Biochemist: The target is a helix-turn-helix transcriptional regulator from Chloroflexota, possibly just one domain of it, and the binder is a nanobody.

Target: MILKNRLAELMAEYGRKTGNRLTQDDLSQETKVAQSTISAYVTNKVRRYDARIVETFLEFFGCNVTEFFVLDEGIAEDRQDEENGHRPQRVSQGQNA

Starting binder: QVQLQESGGGLVQAGGSLRLSCAASGRITSSFTMGWFRQAPGKEREFVTAINGEGAFTNYADSVKGRFTISRDNAKNTAYLQMNSLKPEDTAVYYCAGARGAAGTEPDEYDYWGQGTQVTVSS

Backbone model:
């Protein structure tokens, strides 16, 4: 199981709901999150999640944490590597939106 | 909690203009979506327009495109509906609606509603 985020999907849903395409630059301007960070989220390159950035996206999209994160059946990445003992804990879990 | 208050309704001649305002009180963010619905007697409440985000994302019902313009002043937590070239068919109670995050054309996407303001367009 691999933890992934659904930022790309949420951006697409935003576009469909509002009738306006939401680009990464648009989201950067709206949230003050750097576009390079948004790109890393969209491509699921992020392995260490900043709670403030995640909370900013939850607020912008009006969604809860279970709508933002998904466990994928793909190849599970081992988090027991040498630095696990000094990495941040699990990403936060939202209850309800 | 968020409360929405409409103002600016009234009686206007066909071809005239009105500007509606919707002030939001309570805690909202720039991601709070504000929109307008209207309901004529004997008809279902219908979508008119919405503004998402800080104001870059607008959507309009086809029946009002080119005549109505939505805008927002985030410093005042207020949305405006400029209605030009009004027709008798625009006669309705106009409701302000709000949502946290994105909302489109369906009433059930909106969690907050104003009391409505009457707009009457005479021929």
């Amino acid at each position: 199981m691999i933890l992934k985020n659904r930022l790309a999907e949420l951006m697409a849903e935003y576009g469909r709901k509002t009738g306006n395409r939401l680009t990464q630059d648009d989201l950067s301007q709206e949230t003050k999150v750097a576009q390079s960070t948004i790109s890393a989220y969209v491509t699921n390159k992020v392995r260490r999640y900043d709670a403030r950035i995640v909370e900013t996206f939850l607020e912008f999209f009006g969604c809860n944490v279970t709508e933002f994160f998904v466990l994928d059946e793909g190849i599970a990445e081992d988090r027991q590597d040498e630095e696990n003992g000094h990495r941040p804990q699990r990403v936060s879990q939202g209850q309800n939106a | 909690q968020v409360q929405l208050q409409e103002s600016g309704g009234g009686l206007v001649q066909a071809g005239g203009s009105l500007r509606l305002s919707c002030a939001a009180s309570g805690r909202i963010t720039s991601s709070f979506t504000m929109g307008w619905f209207r309901q004529a007697p004997g008809k279902e409440r219908e979508f008119v327009t919405a503004i998402n985000g800080e104001g870059a994302f607008t959507n309009y019902a086809d029946s009002v495109k080119g005549r109505f313009t939505i805008s927002r002043d985030n410093a005042k937590n207020t949305a405006y509906l400029q209605m030009n070239s009004l027709k008798p068919e625009d006669t309705a109670v106009y409701y302000c609606a709000g949502a946290r995050g994105a909302a489109g054309t369906e009433p059930d996407e909106y969690d907050y509603w104003g009391q409505g303001t009457q707009v009457t367009v005479s021929s």

How does this design sit?

Structural biologist: Every structure and binding effect here is computed, not measured. Numbering runs sequentially along each chain, with no antibody scheme.

CDR2 makes most of the contact. Its F57 lies against target Y14, N20, L22, D26 and E30, while binder N52 and N59 rest on target T18. The backbones of binder E54 and T58 hydrogen-bond to target E30 and N20, respectively, with E54 close to E30's like charge. In CDR1, T29 and S31 hydrogen-bond to target E59, and S31 also touches target F60. CDR3's A102 meets target Y14.

Biochemist: What does the first step, N52W+E54I, do to binding?

Structural biologist: Predicted binding becomes stronger. In the binder, W52 reaches target Y14 as well as T18, and I54 lies against target D26, E30 and F60. Binder S30 gains a hydrogen bond to target E30. A broader aromatic surface and one less acid beside an acidic patch could both help, though the swaps come together. This becomes the running best.

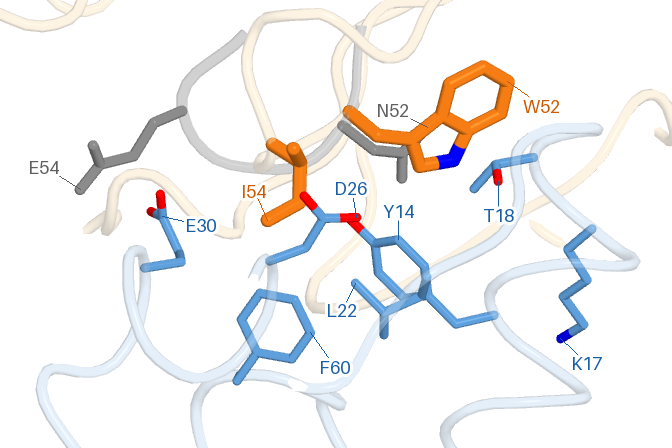
N52W+E54I near target Y14, T18, D26, E30 and F60, with old side chains gray, new ones orange and target residues blue. Each close-up shows one of several predicted models, with close polar atoms joined by dashes; only those that persist from model to model count as bonds in the text.

Biochemist: Is A56G+F57L a gain or a loss?

Structural biologist: Seemingly a large loss, with no reliable pose predicted. Binder A56 has no steady contact to lose, whereas F57 covers target Y14, N20, R21 and L22. Leucine may be too small to replace that ring, but this step cannot separate the swaps.

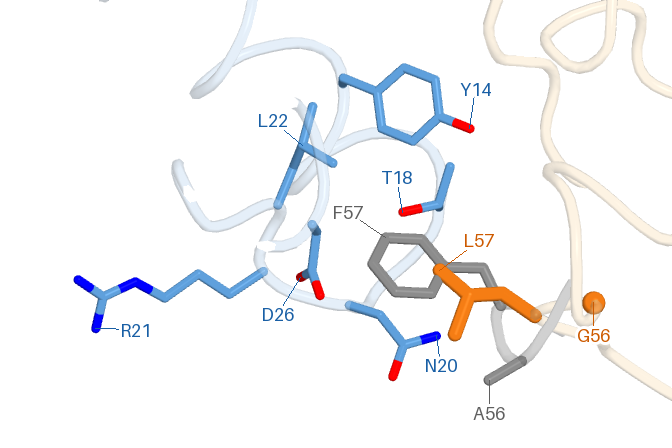
A56G+F57L with target Y14, N20, R21 and L22.

Biochemist: Does I54V+G104K raise, lower or preserve binding?

Structural biologist: It roughly preserves predicted binding, in a shifted pose. Binder V54 trades isoleucine's packing for a backbone hydrogen bond to target E30. Binder K104 bonds to the backbone of target F61 but sits near the like charge of target K17, which glycine only grazes. Gains and losses may cancel, and the running best stays.

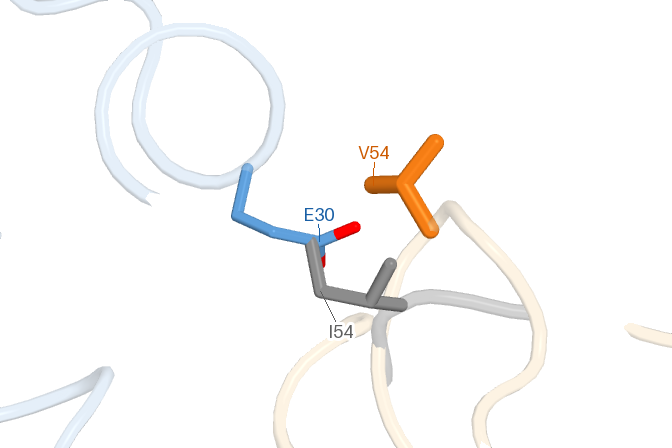
I54V beside target E30, with the old binder laid onto the new pose.

Biochemist: Does S31N+G101N lose affinity?

Structural biologist: Yes, predicted affinity falls. Binder N31 keeps serine's bond to the target E59 backbone and adds one to that of F60. Binder N101 rests on target G62, which glycine only brushes. However, binder I54 leaves target D26 and F60, and binder S30 loses its bond to target E30. The additions may not repay that rearrangement.

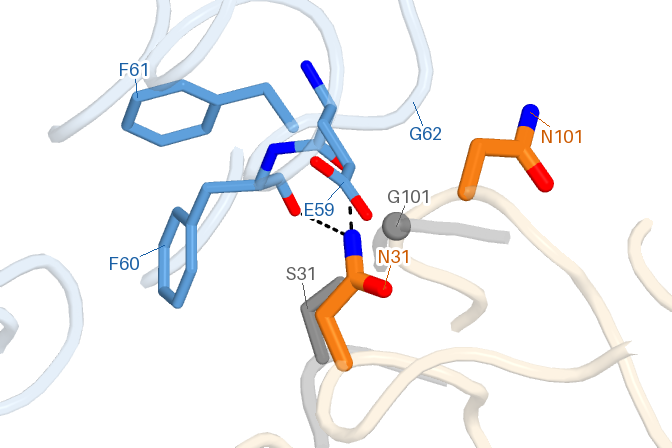
S31N+G101N with target E59, F60, F61 and G62.

Biochemist: What affinity change is expected for S31K+A103K?

Structural biologist: A large decrease, and no dependable pose. Binder S31 fits against the target's E59 backbone and F60, where lysine may be too long. Binder A103 skims target K17, so lysine there could meet repulsion. Either swap might be responsible.

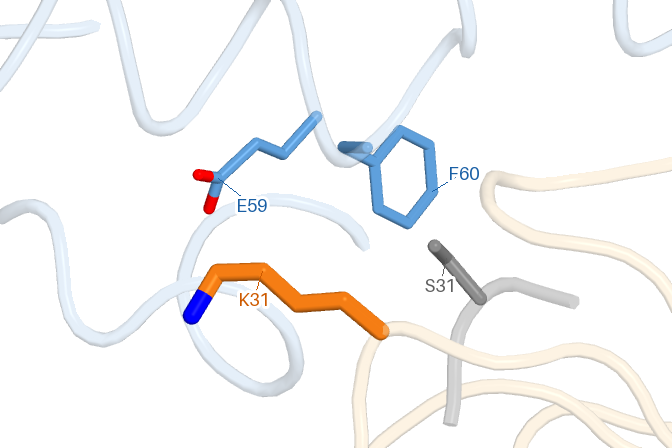
S31K with target E59 and F60.

Biochemist: Compared with the running best, does A56G alone improve binding?

Structural biologist: No, predicted binding is on a par, and the swap is not kept. Neither residue holds a steady target contact, although binder S31 loses its bond to the target E59 backbone. This points to F57L as the likely cause of the earlier loss with A56G+F57L.

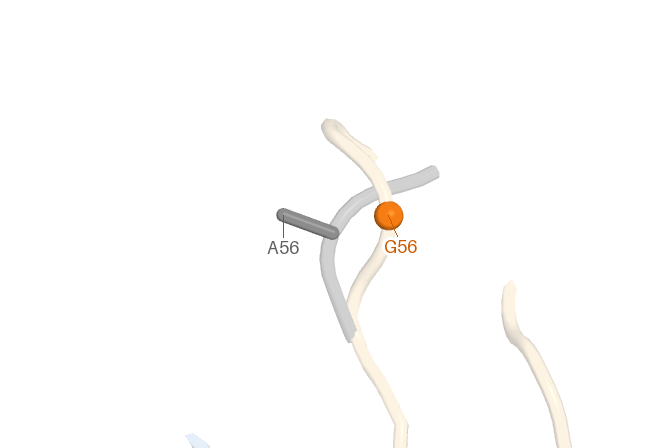
A56G, with no target residue close enough to draw.

Biochemist: What consequence does I54F+G101L have?

Structural biologist: Modelled binding becomes much weaker, with no convincing placement. Binder I54 sits among target D26, E30 and F60, and binder G101 just brushes target F60, F61 and G62. Both swaps add bulk, so crowding at either site is plausible.

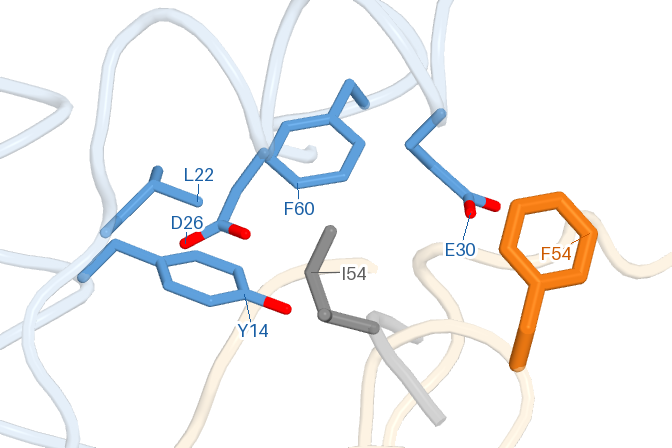
I54F near target D26, E30 and F60, with the variant laid onto the earlier design's pose.

Biochemist: Is G104E a gain or a loss?

Structural biologist: Seemingly a heavy loss, as the prediction settles on no clear pose. Binder G104 lies at the edge of target K17, so an acid might look like a natural partner, yet that proximity does not explain the result. The loop may depend on glycine's flexibility, although lysine is tolerated here alongside I54V in a shifted pose.

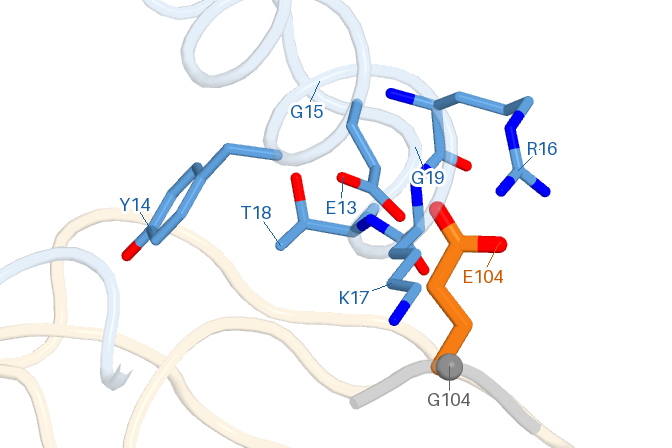
G104E near target K17 and T18, with the variant laid onto the earlier design's pose.

Biochemist: Does W52Q+F57Q raise, lower or preserve binding?

Structural biologist: It sharply lowers predicted binding and leaves the pose uncertain. Binder W52 covers target Y14 and T18, and binder F57 spans target Y14 and N20 through L22. Flexible, polar glutamines probably cannot replace the flat surfaces these rings bring to the tyrosine and its neighbors.

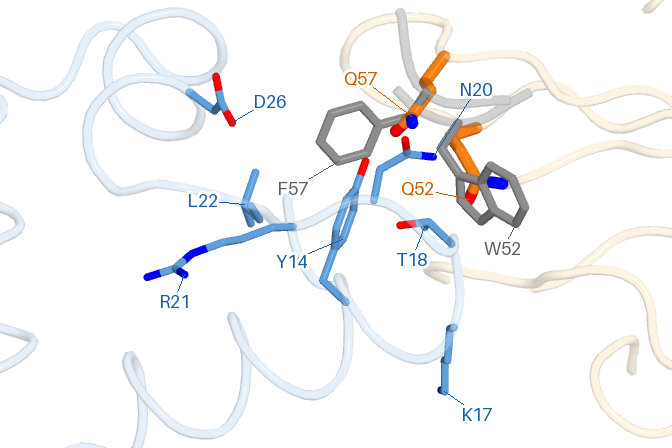
W52Q+F57Q with target Y14, T18, N20, R21 and L22.

Biochemist: Does W52G lose affinity?

Structural biologist: Yes, a great deal of predicted affinity is lost, along with any trustworthy pose. Glycine leaves no side chain to cover target Y14 and T18. As a lone swap, it shows that the running best relies on its tryptophan.

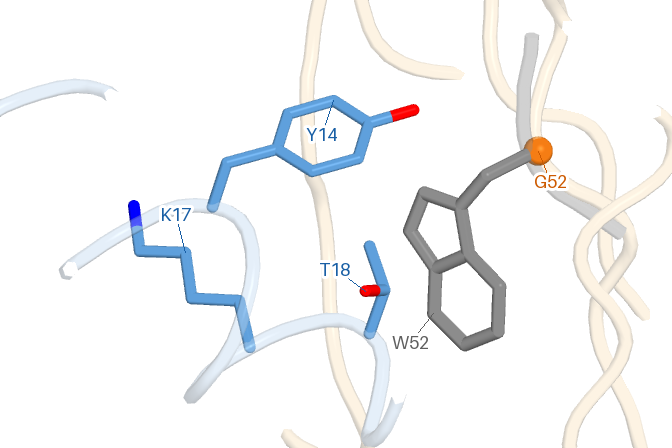
W52G with target Y14, K17 and T18.

Biochemist: What is the expected change for W52L?

Structural biologist: A large decrease, again without a reliable pose. Leucine is hydrophobic, so that property alone seems insufficient against target Y14 and T18. Tryptophan's broad, flat shape may be what counts. The starting design does dock with asparagine here, so the ring is not required in every setting.

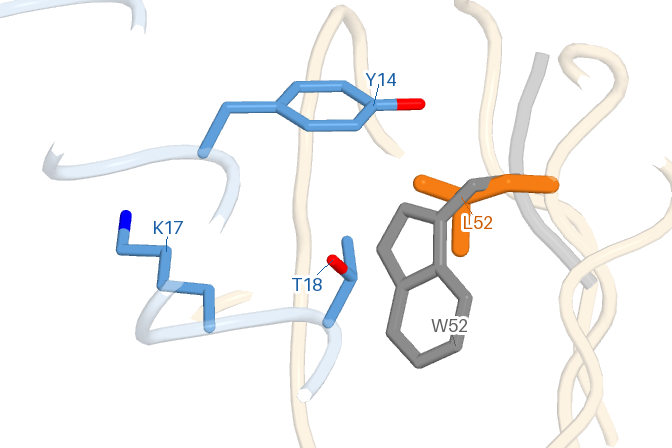
W52L beside target Y14, K17 and T18.

Biochemist: Does T58Y bind better than the running best?

Structural biologist: No, predicted binding declines steeply, and no pose is credible. Binder T58 bonds to target N20 through its backbone, which tyrosine could do in principle, so the contact does not explain the loss. The branched threonine may help hold that strand in shape.

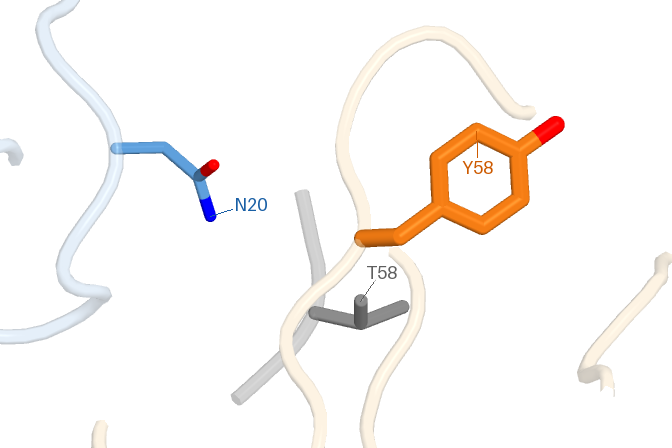
T58Y beside target N20.

Biochemist: What does A56L+G101L do to binding?

Structural biologist: Computed binding becomes far weaker, with no settled pose. Binder A56 makes no steady contact, while binder G101 lies just off target F60, F61 and G62. G101L has now appeared in two heavy losses and G101N in a plainer one. Space there may be tight, but no swap at 101 is isolated.

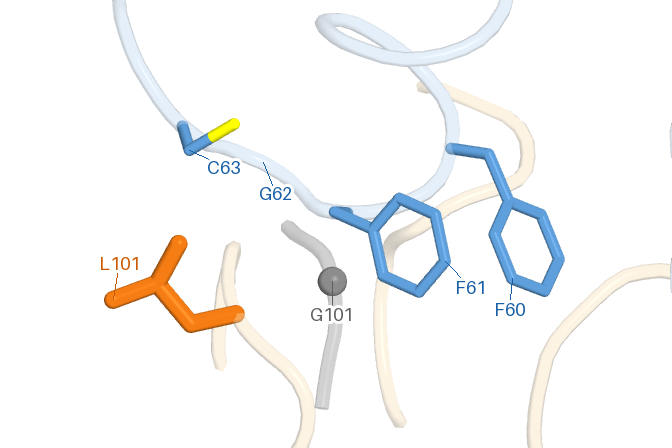
G101L with target F60, F61, G62 and C63.

Biochemist: Is G55L a gain or a loss?

Structural biologist: Seemingly a large gain in predicted binding. Binder G55 has no steady contact, but leucine lies along target D26, Q29 and E30 and bonds to E30 through its backbone. Binder I54 gives up target D26 and F60 for its own backbone bond to E30, while binder S30 loses its bond there. Binder N59 gains one to the target T18 backbone.

These helix residues are polar, but their side chains have carbon stems that leucine can cover, which probably contributes to the gain. This is the new running best.

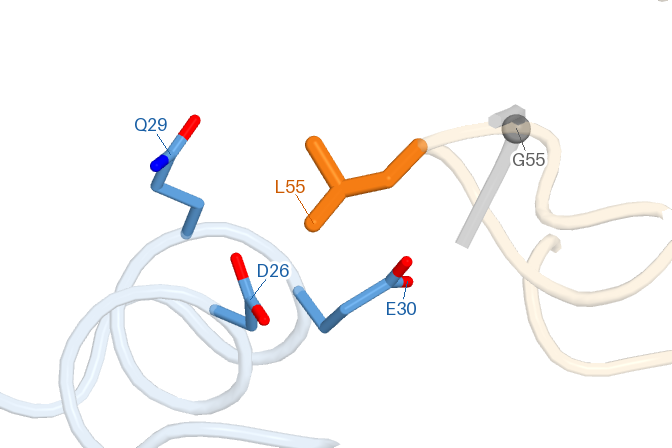
G55L with target D26, Q29 and E30.

Biochemist: Does S31N+A103S raise, lower or preserve binding?

Structural biologist: It lowers predicted binding. Binder N31 bonds to the backbones of target E59 and F60 but lacks serine's packing against F60. Binder S103, like alanine, only skims the target around K17. Both variants carrying S31N fare worse despite the extra hydrogen bond, though each has a second swap.

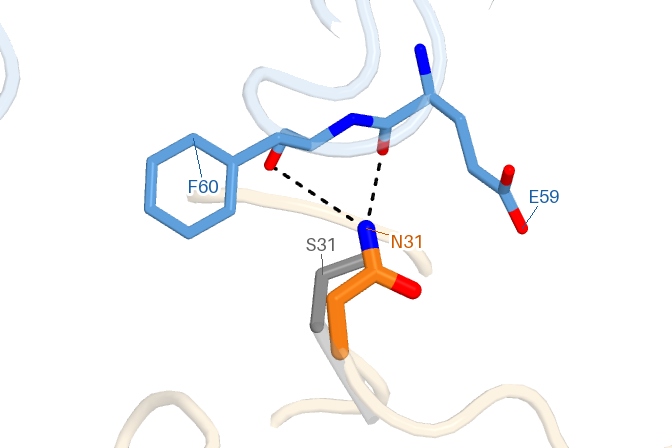
S31N with target E59 and F60.

Biochemist: With L55 next door, does A56G lose affinity?

Structural biologist: No, predicted affinity is about preserved. Binder position 56 still makes no steady contact with either side chain, so its methyl group seems to matter little. The running best keeps alanine.

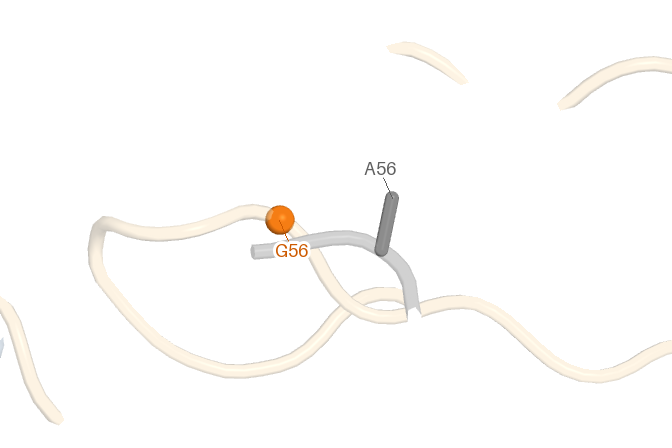
A56G, with no target residue near enough to show.

Biochemist: What is the expected change for T29S?

Structural biologist: None to speak of. In the running best, binder T29 rests against target E59, whereas serine hydrogen-bonds to it. The two small hydroxyl side chains seem to offer contacts of similar worth, and threonine stays.

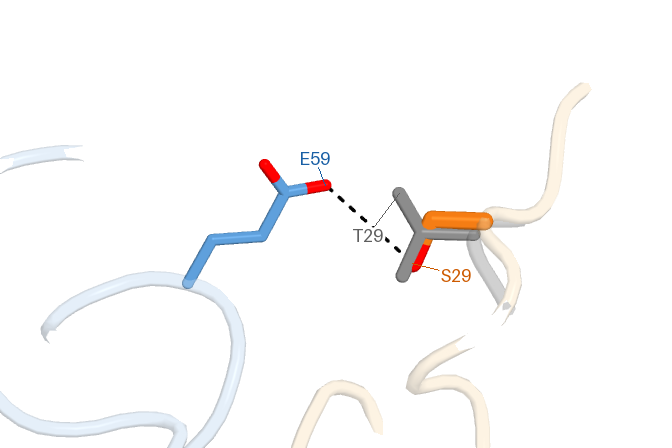
T29S beside target E59.

Biochemist: Does G104S improve on the running best?

Structural biologist: No, predicted binding declines. Serine presses against target K17, which binder G104 only grazes, so the added contact does not account for the result. As with G104E, losing glycine may disturb the loop's shape.

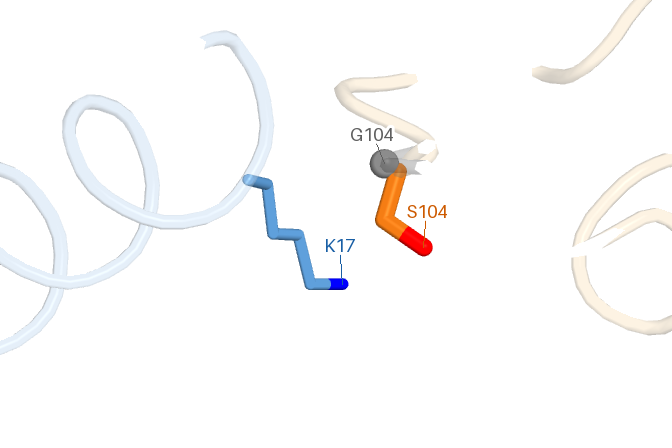
G104S beside target K17.

Biochemist: Which design comes out best overall?

Structural biologist: The one carrying N52W+E54I+G55L. Its predicted binding is far better than the starting design's, although confidence in the modelled interface is only moderate.

Final binder: QVQLQESGGGLVQAGGSLRLSCAASGRITSSFTMGWFRQAPGKEREFVTAIWGILAFTNYADSVKGRFTISRDNAKNTAYLQMNSLKPEDTAVYYCAGARGAAGTEPDEYDYWGQGTQVTVSS

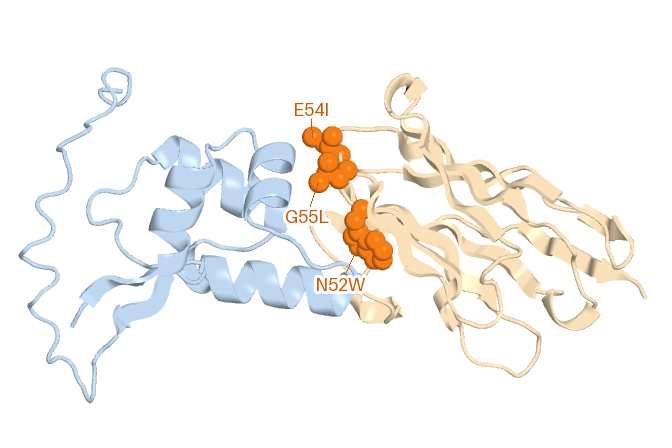
The whole final complex, with the target pale blue, the binder pale orange and side chains that differ from the start as orange spheres.

Biochemist: What does this target want from a binder?

Structural biologist: The predictions favor a CDR2 that covers it with hydrophobic side chains. That means tryptophan at binder 52 over target T18, phenylalanine at 57 against target Y14, N20, L22 and D26, and leucine at 55 along target D26, Q29 and E30. At binder 54, an uncharged, medium-sized side chain seems to suit target E30, though that evidence comes from paired swaps. Binder T58 and N59 add hydrogen bonds to target N20 and T18.

Around that core, the predictions favor serine at binder 31 against target E59 and F60, threonine or serine at 29, and alanine or glycine at 56. CDR3 places A102 on target Y14 and makes a salt bridge from E109 to target K17, and its glycines at 101 and 104 look best left alone.

They disfavor shrinking the rings at binder 52 or 57, tyrosine at 58, and glutamate or serine at 104. Less certainly, they disfavor larger side chains at 31 and 101, even where these add a contact.